Engineer: The target is a hemerythrin-like domain-containing protein from Sphingomonas, possibly just one domain of it, and the binder is a 76-residue minibinder.

Target sequence: MLHRDRLSEEHKAIEAVAAGLLGLCATRPLDPGAVARARWQLSRLLLAHLATEDQLLYPLLERDPSPEVANLSRRMQAQMGGLADAFKAYMRDWDGTALAADPDGFVHATRAVLAALGQRIRQEESQLYRHIPPPSAPRTVDAAPRRA

Starting binder: MESDEERLERLKRLLQRVMDRFDERFQRAEEEFYESGDSERFARDMDRLQREFLRMLEMNEEEFARAAEEFLRRSR

Folding the sequences together gives this model.
């Protein structure tokens, strides 16, 4: 079940860990254990959250009876729907060996992926989440969309 | 009979259990680091755990469910 408040709470938790990771990136020398822990905690929170959004939320709103909402959801998915893949690539590309070999490149890549994450969170909170239907009793296959 | 919402909730619970098991492994690697001070071993352990986790996430849903259930059945 999609709940706006739960999704927003997940955003707050994600932002807190992301801010912690950015703080680590601002220090020298980088603390590789602290960085690894923060990146694990971010992976733990972010990937399940993005799966819910990409597989349930965006498709639901793309089918919204309001053409304005459906178009908004489509535009946002087109602009930001690749974040989960980008984050996984970032985690794969920037292992401990890559971090040790190029700490400044690691910091730059981290800032870039977290900026993309921050942009997605801000746009979802300000534009998309207001269109999430309020929770109701579960409906089955014979439930109609609001427009029939 | 499983709706898309029920399917995703089941997969999310399975993913959560997998992540909890990995979290235990990360915690153990960290404890070993505090005891040994071996930062290079710690970095290798963290990289290995991260690669294992990412490999599972690249599977499709059916492959992930099978791999996750096997992973969770194993001792540790």

What is the site like?

Analyst: It is a mostly helical surface where target W40, L47, L56 and M91 offer nonpolar contact among charged residues such as R37, R44, K88 and D95. The binder lays two helices against it. Every structure and outcome here comes from computational prediction, with nothing measured in a lab.

Engineer: Call the best design so far the template, beginning with this one. Does the binder bind better with D20E and E30P?

Analyst: No, it is predicted to bind far worse. Both changes are in the first helix, where D20 forms a salt bridge with target R44 and E30 with target R37. Neither replacement keeps a steady contact. Proline may also distort the helix, though this candidate cannot separate the two changes.

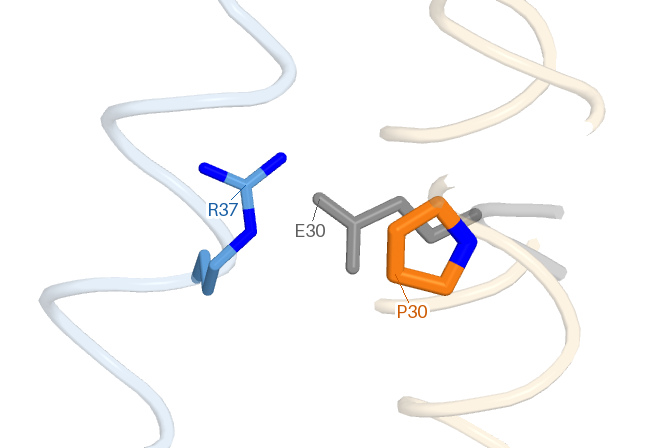
E30P beside target R37, with the old side chain gray, the new one orange and target residues blue. Only one of the repeated predictions is pictured each time, with dashes for its possible hydrogen bonds; some don't hold up in repeat predictions, and the text doesn't count them.

Engineer: Do Q16W and D47N impair binding?

Analyst: Yes, predicted binding is impaired. In the first helix, Q16 grazes target R44, while the tryptophan merely grazes target A48. In the second, N47 keeps the aspartate's hydrogen bond to the backbone of target G96 but stops packing against target D95. Removing the like-charge pairing with D95 brings no net gain.

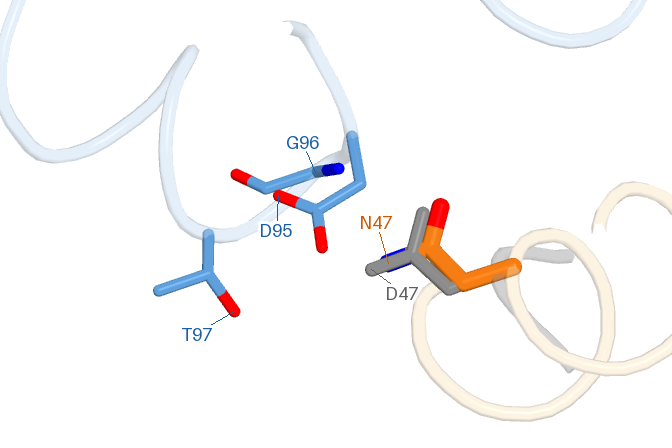
D47N with target D95, G96 and T97.

Engineer: Any binding benefit from M19H with E61V?

Analyst: None. The pair is a large predicted liability. Binder M19 lies against target W40 and R44. Histidine adds hydrogen bonds to both, but binder D20 loses its bridge to R44 and binder F26 comes off W40. V61 only brushes target Q55, where E61 has no steady partner. A rigid polar ring at 19 may unsettle its neighbours, but either change could contribute.

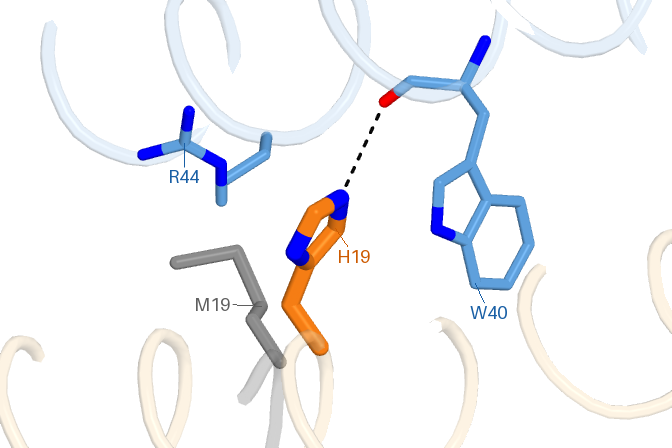
M19H with target W40 and R44.

Engineer: How is the thermodynamic favourability of binding affected by E9A and F53W?

Analyst: It goes down in the prediction. In the second helix, W53 retains the phenylalanine's contacts with target W40 and L47 and adds a hydrogen bond to target S43, while binder M19 shifts from target R44 to A48. Position 9 loses a faint contact with target M1. The larger ring may crowd the interface, though its effect is not isolated.

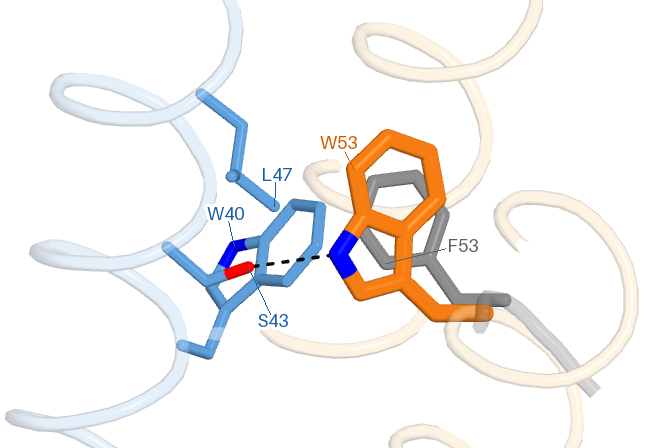
F53W among target W40, S43 and L47.

Engineer: So if I introduce F26M, does binding go down?

Analyst: No, predicted binding goes up, and this candidate becomes the template. Both side chains reach from the first helix to target W40. Binder M46 now also meets target R37, and binder D47's charge is no longer close to that of target D95. Flexible methionine plausibly lets the helices settle better around the tryptophan.

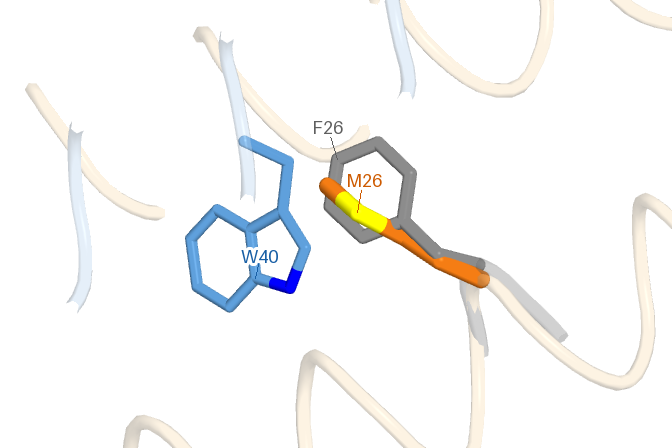
F26M beside target W40.

Engineer: Are E30Y and Q50E tolerated without loss of affinity?

Analyst: No, much of the predicted affinity is lost. Y30 still leans on target R37 but cannot form the salt bridge. In the second helix, E50 stays against target M91 and trades glutamine's hydrogen bond with target S43 for a bridge to target R39. Binder D47's charge also approaches target D95 again. The new ion pair apparently fails to cover the combined costs.

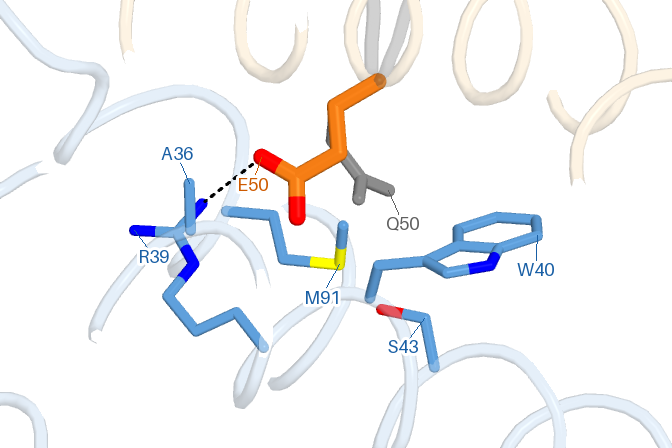
Q50E with target A36, R39, W40, S43 and M91.

Engineer: Does the binder bind better with M19E?

Analyst: No, modelled binding is worse. Glutamate forms a salt bridge with target R44 but gives up methionine's packing against target W40. On this template, that nonpolar contact seems worth more than the charge pair.

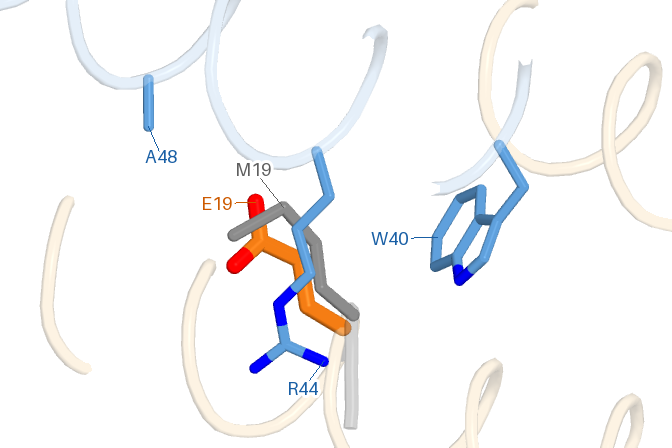
M19E with target W40, R44 and A48.

Engineer: Does F22L impair binding?

Analyst: Yes, it is expected to. Leucine still reaches target W40 from the first helix, but binder M46 loses target R37 and binder L54 loses target M91. The broader aromatic ring may support the packing of both helices.

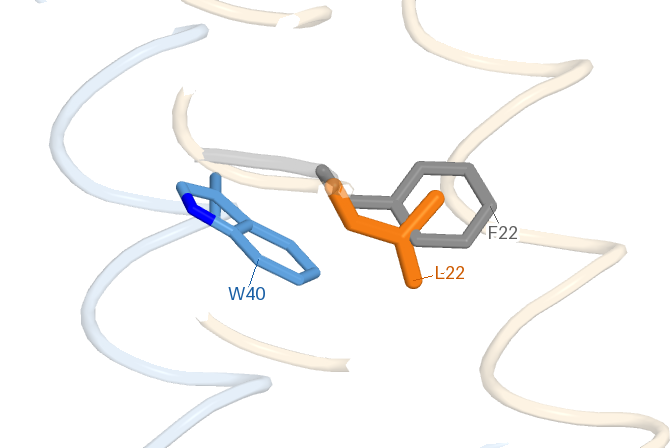
F22L next to target W40.

Engineer: Any benefit from E9H together with A43I?

Analyst: Yes, a predicted benefit, and both join the template. H9 lightly touches target L56 as well as M1, which E9 already grazes. In the second helix, I43 offers target P32 more nonpolar surface than alanine does. Binder M19 gains target A48 and binder D23 gains a hydrogen bond to target Q41, while binder D20's bridge to target R44 disappears. Neither change can be credited alone.

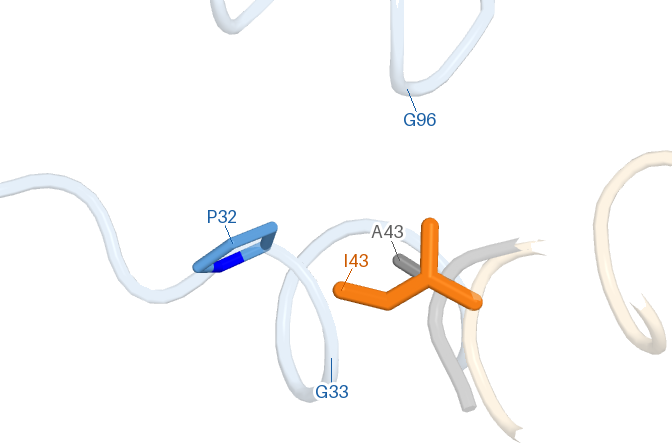
A43I with target P32, G33 and G96.

Engineer: What does N60F do to the favourability of binding?

Analyst: Computed favourability goes up, so the change is carried forward. N60, in the second helix, has no steady target contact, and phenylalanine only skims target A51. That hardly explains the gain. A wider adjustment may matter, since binder L8, L15 and F53 pick up target M1, A48 and R44, respectively, although binder F42 and L54 lose contacts.

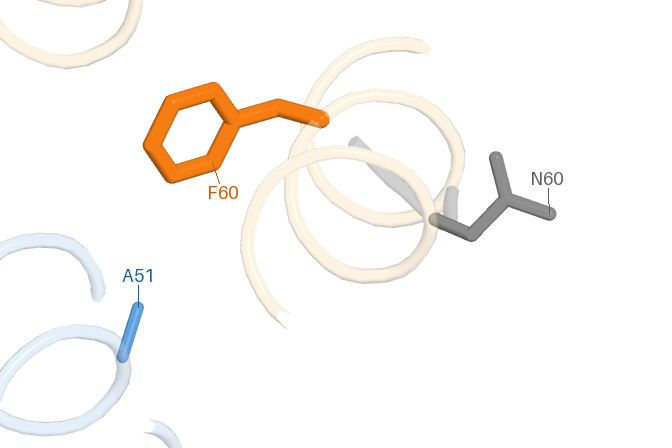
N60F near target A51, with the old binder laid onto the new pose.

Engineer: If I introduce L57K and R76Q, does binding go down?

Analyst: Yes, predicted binding drops sharply. Binder L57 rests on target L47. Lysine keeps that contact but puts a positive charge beside target K88, a plausible source of repulsion, and binder Q50 loses its hydrogen bond to target S43. At the binder's tail, R76Q removes a like charge near target R63.

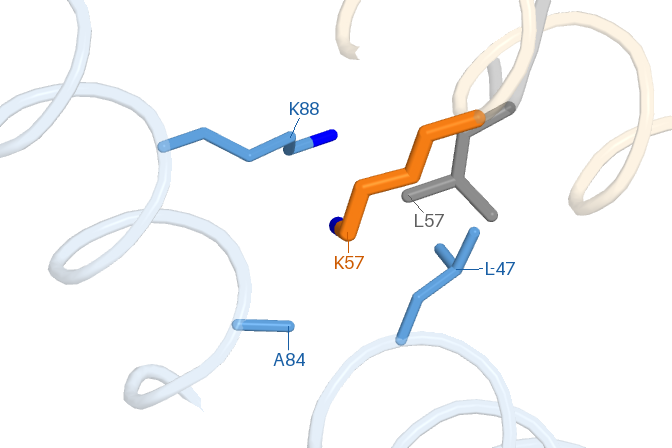
L57K with target L47, A84 and K88.

Engineer: Are M19E and R25K tolerated without loss of affinity?

Analyst: Yes, with predicted affinity about unchanged, and the template stays. Binder position 25 has no steady contact either way. By now binder M19 lies on target R44 and A48 rather than W40, so glutamate gains its R44 salt bridge with no tryptophan contact to surrender. That may be why it fares differently here.

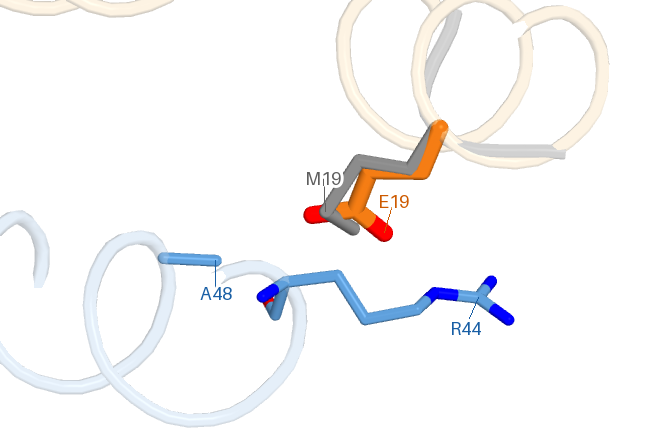
M19E beside target R44 and A48.

Engineer: Does the binder bind better with R76Q alone?

Analyst: No, the prediction is about the same, so it is not kept. Glutamine packs against target R63 in place of a like-charge pairing, which perhaps costs little at a chain end. This points to L57K as the main problem when the two are combined.

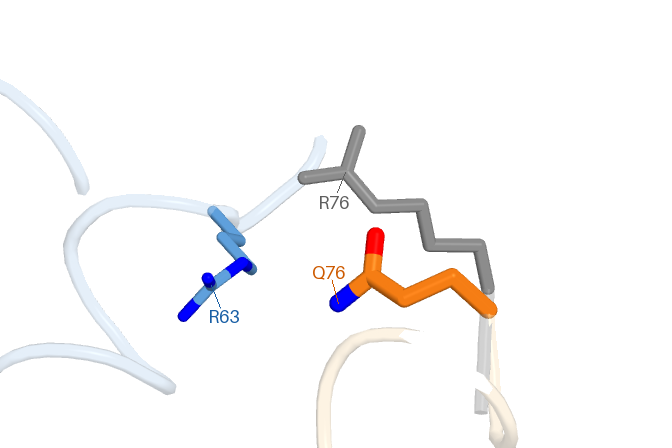
R76Q beside target R63.

Engineer: Does L57A impair binding?

Analyst: Yes, computed binding is impaired. Alanine scarcely reaches target L47, which leucine packs against. Binder F53 picks up contact with L47, apparently without making up the difference. Together with the lysine result, this suggests position 57 needs nonpolar bulk.

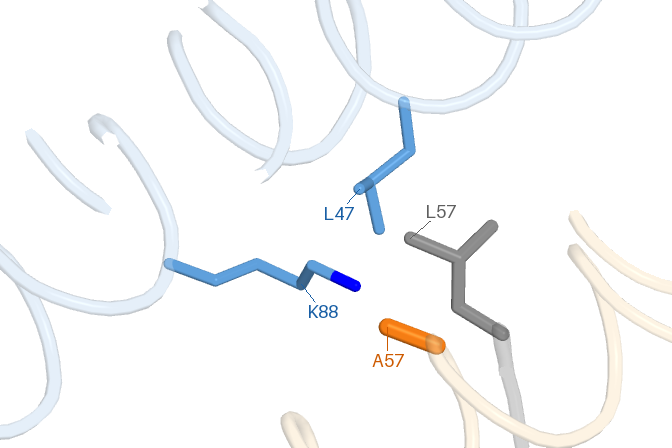
L57A with target L47 and K88.

Engineer: Any binding benefit from M19E with E30A?

Analyst: No predicted benefit and no harm, so the template stands. E19 touches target R44 without a salt bridge and lacks methionine's contact with target A48. A30 lets go of target R37 entirely. That bridge therefore looks dispensable here, and its loss alone may not explain the candidates carrying proline or tyrosine at 30.

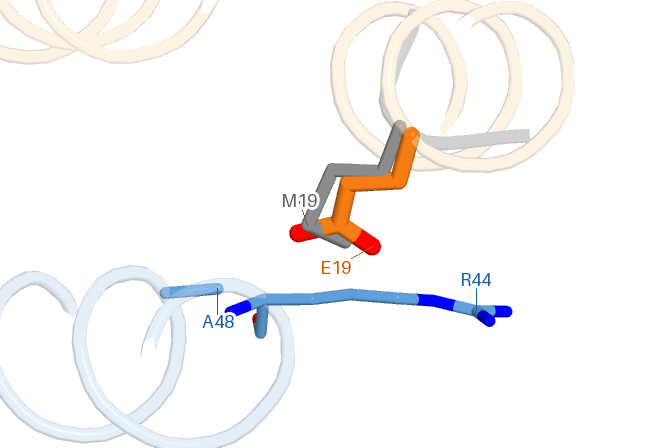
M19E with target R44 and A48.

Engineer: How does E61K affect the favourability of binding?

Analyst: It is predicted to go down. In this template, E61 on the second helix forms a salt bridge with target K88. Lysine replaces that attraction with neighbouring positive charges, the likely cause, even though binder E58 takes over the bridge.

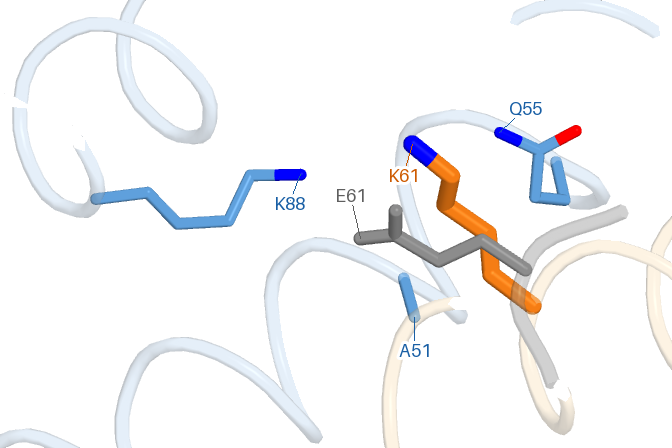
E61K with target A51, Q55 and K88.

Engineer: So if I introduce D47N by itself, does binding go down?

Analyst: Yes, it drops steeply in the prediction. Asparagine keeps the packing against target D95 and the hydrogen bond to the backbone of target G96, while removing an apparent repulsion. Binder Q50 loses its hydrogen bond to target S43, but the contacts do not clearly explain so large a fall.

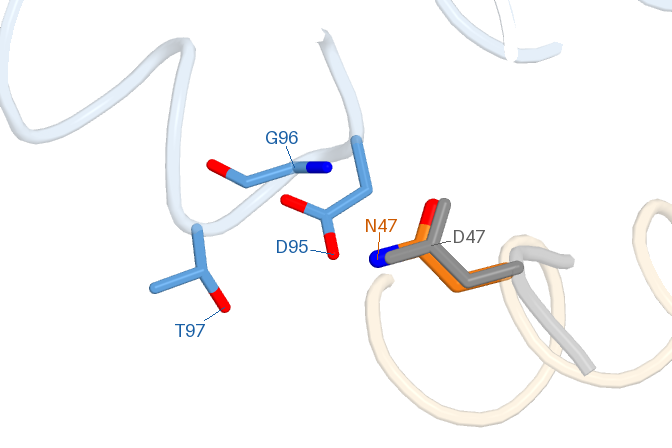
D47N beside target D95, G96 and T97.

Engineer: Is A68V tolerated without loss of affinity?

Analyst: Yes, expected affinity is essentially unchanged, and the change is not adopted. Late in the second helix, valine keeps alanine's contact with target L56 and adds target Q55. Binder A65 and L72 lose their contacts with Q55 and L56, respectively, so the packing seems merely redistributed.

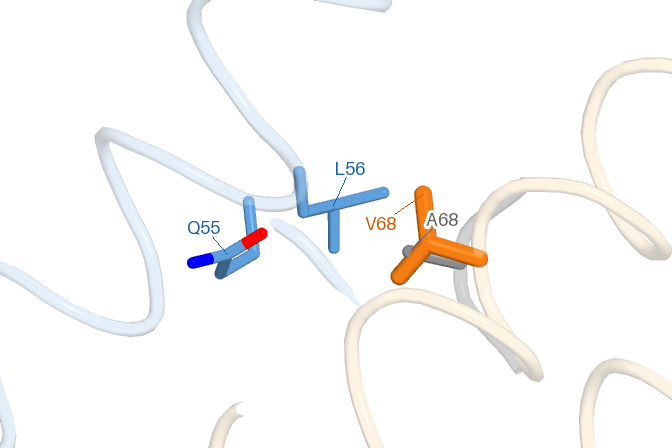
A68V with target Q55 and L56.

Engineer: Which design comes out best overall?

Analyst: The one carrying E9H, F26M, A43I and N60F. It is predicted to bind far better than the start, with a confidently modelled interface.

Its sequence is: MESDEERLHRLKRLLQRVMDRFDERMQRAEEEFYESGDSERFIRDMDRLQREFLRMLEMFEEEFARAAEEFLRRSR

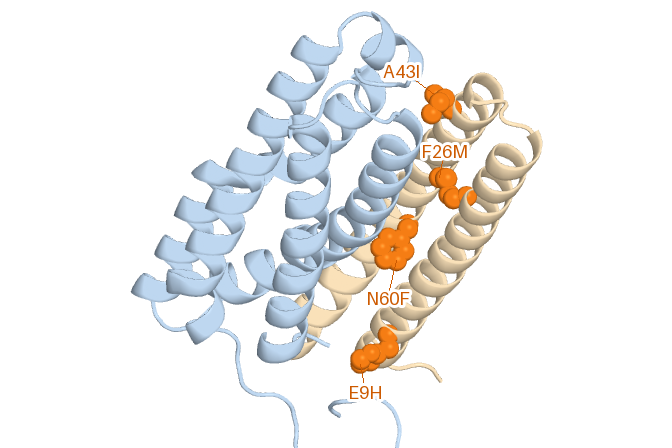
The whole final complex, with the target pale blue, the binder pale orange and side chains that differ from the start as orange spheres.

Engineer: What does this target want from a binder?

Analyst: The predictions favor nonpolar packing around target W40, supplied by binder F22, M26 and F53, with a hydrogen bond from D23. Methionine beats phenylalanine at 26, while phenylalanine beats leucine at 22. Along the second helix, they favor aspartate at 47 by the target's D95 and G96 loop, leucine at 57 against target L47, phenylalanine at 60, and glutamate over lysine at 61, facing target K88. Binder H9 and I43, by target M1 and P32, help as a pair. Binder Q50's hydrogen bond to target S43 looks worth preserving, since the candidates that lose it fare far worse.

The predictions argue against positive charge near target K88, shrinking binder L57, or turning D47 into asparagine. With less certainty, they discourage proline within the first helix and a polar residue at 19 when that position covers target W40. An added salt bridge or hydrogen bond is no assurance of better predicted binding when the packing around it shifts.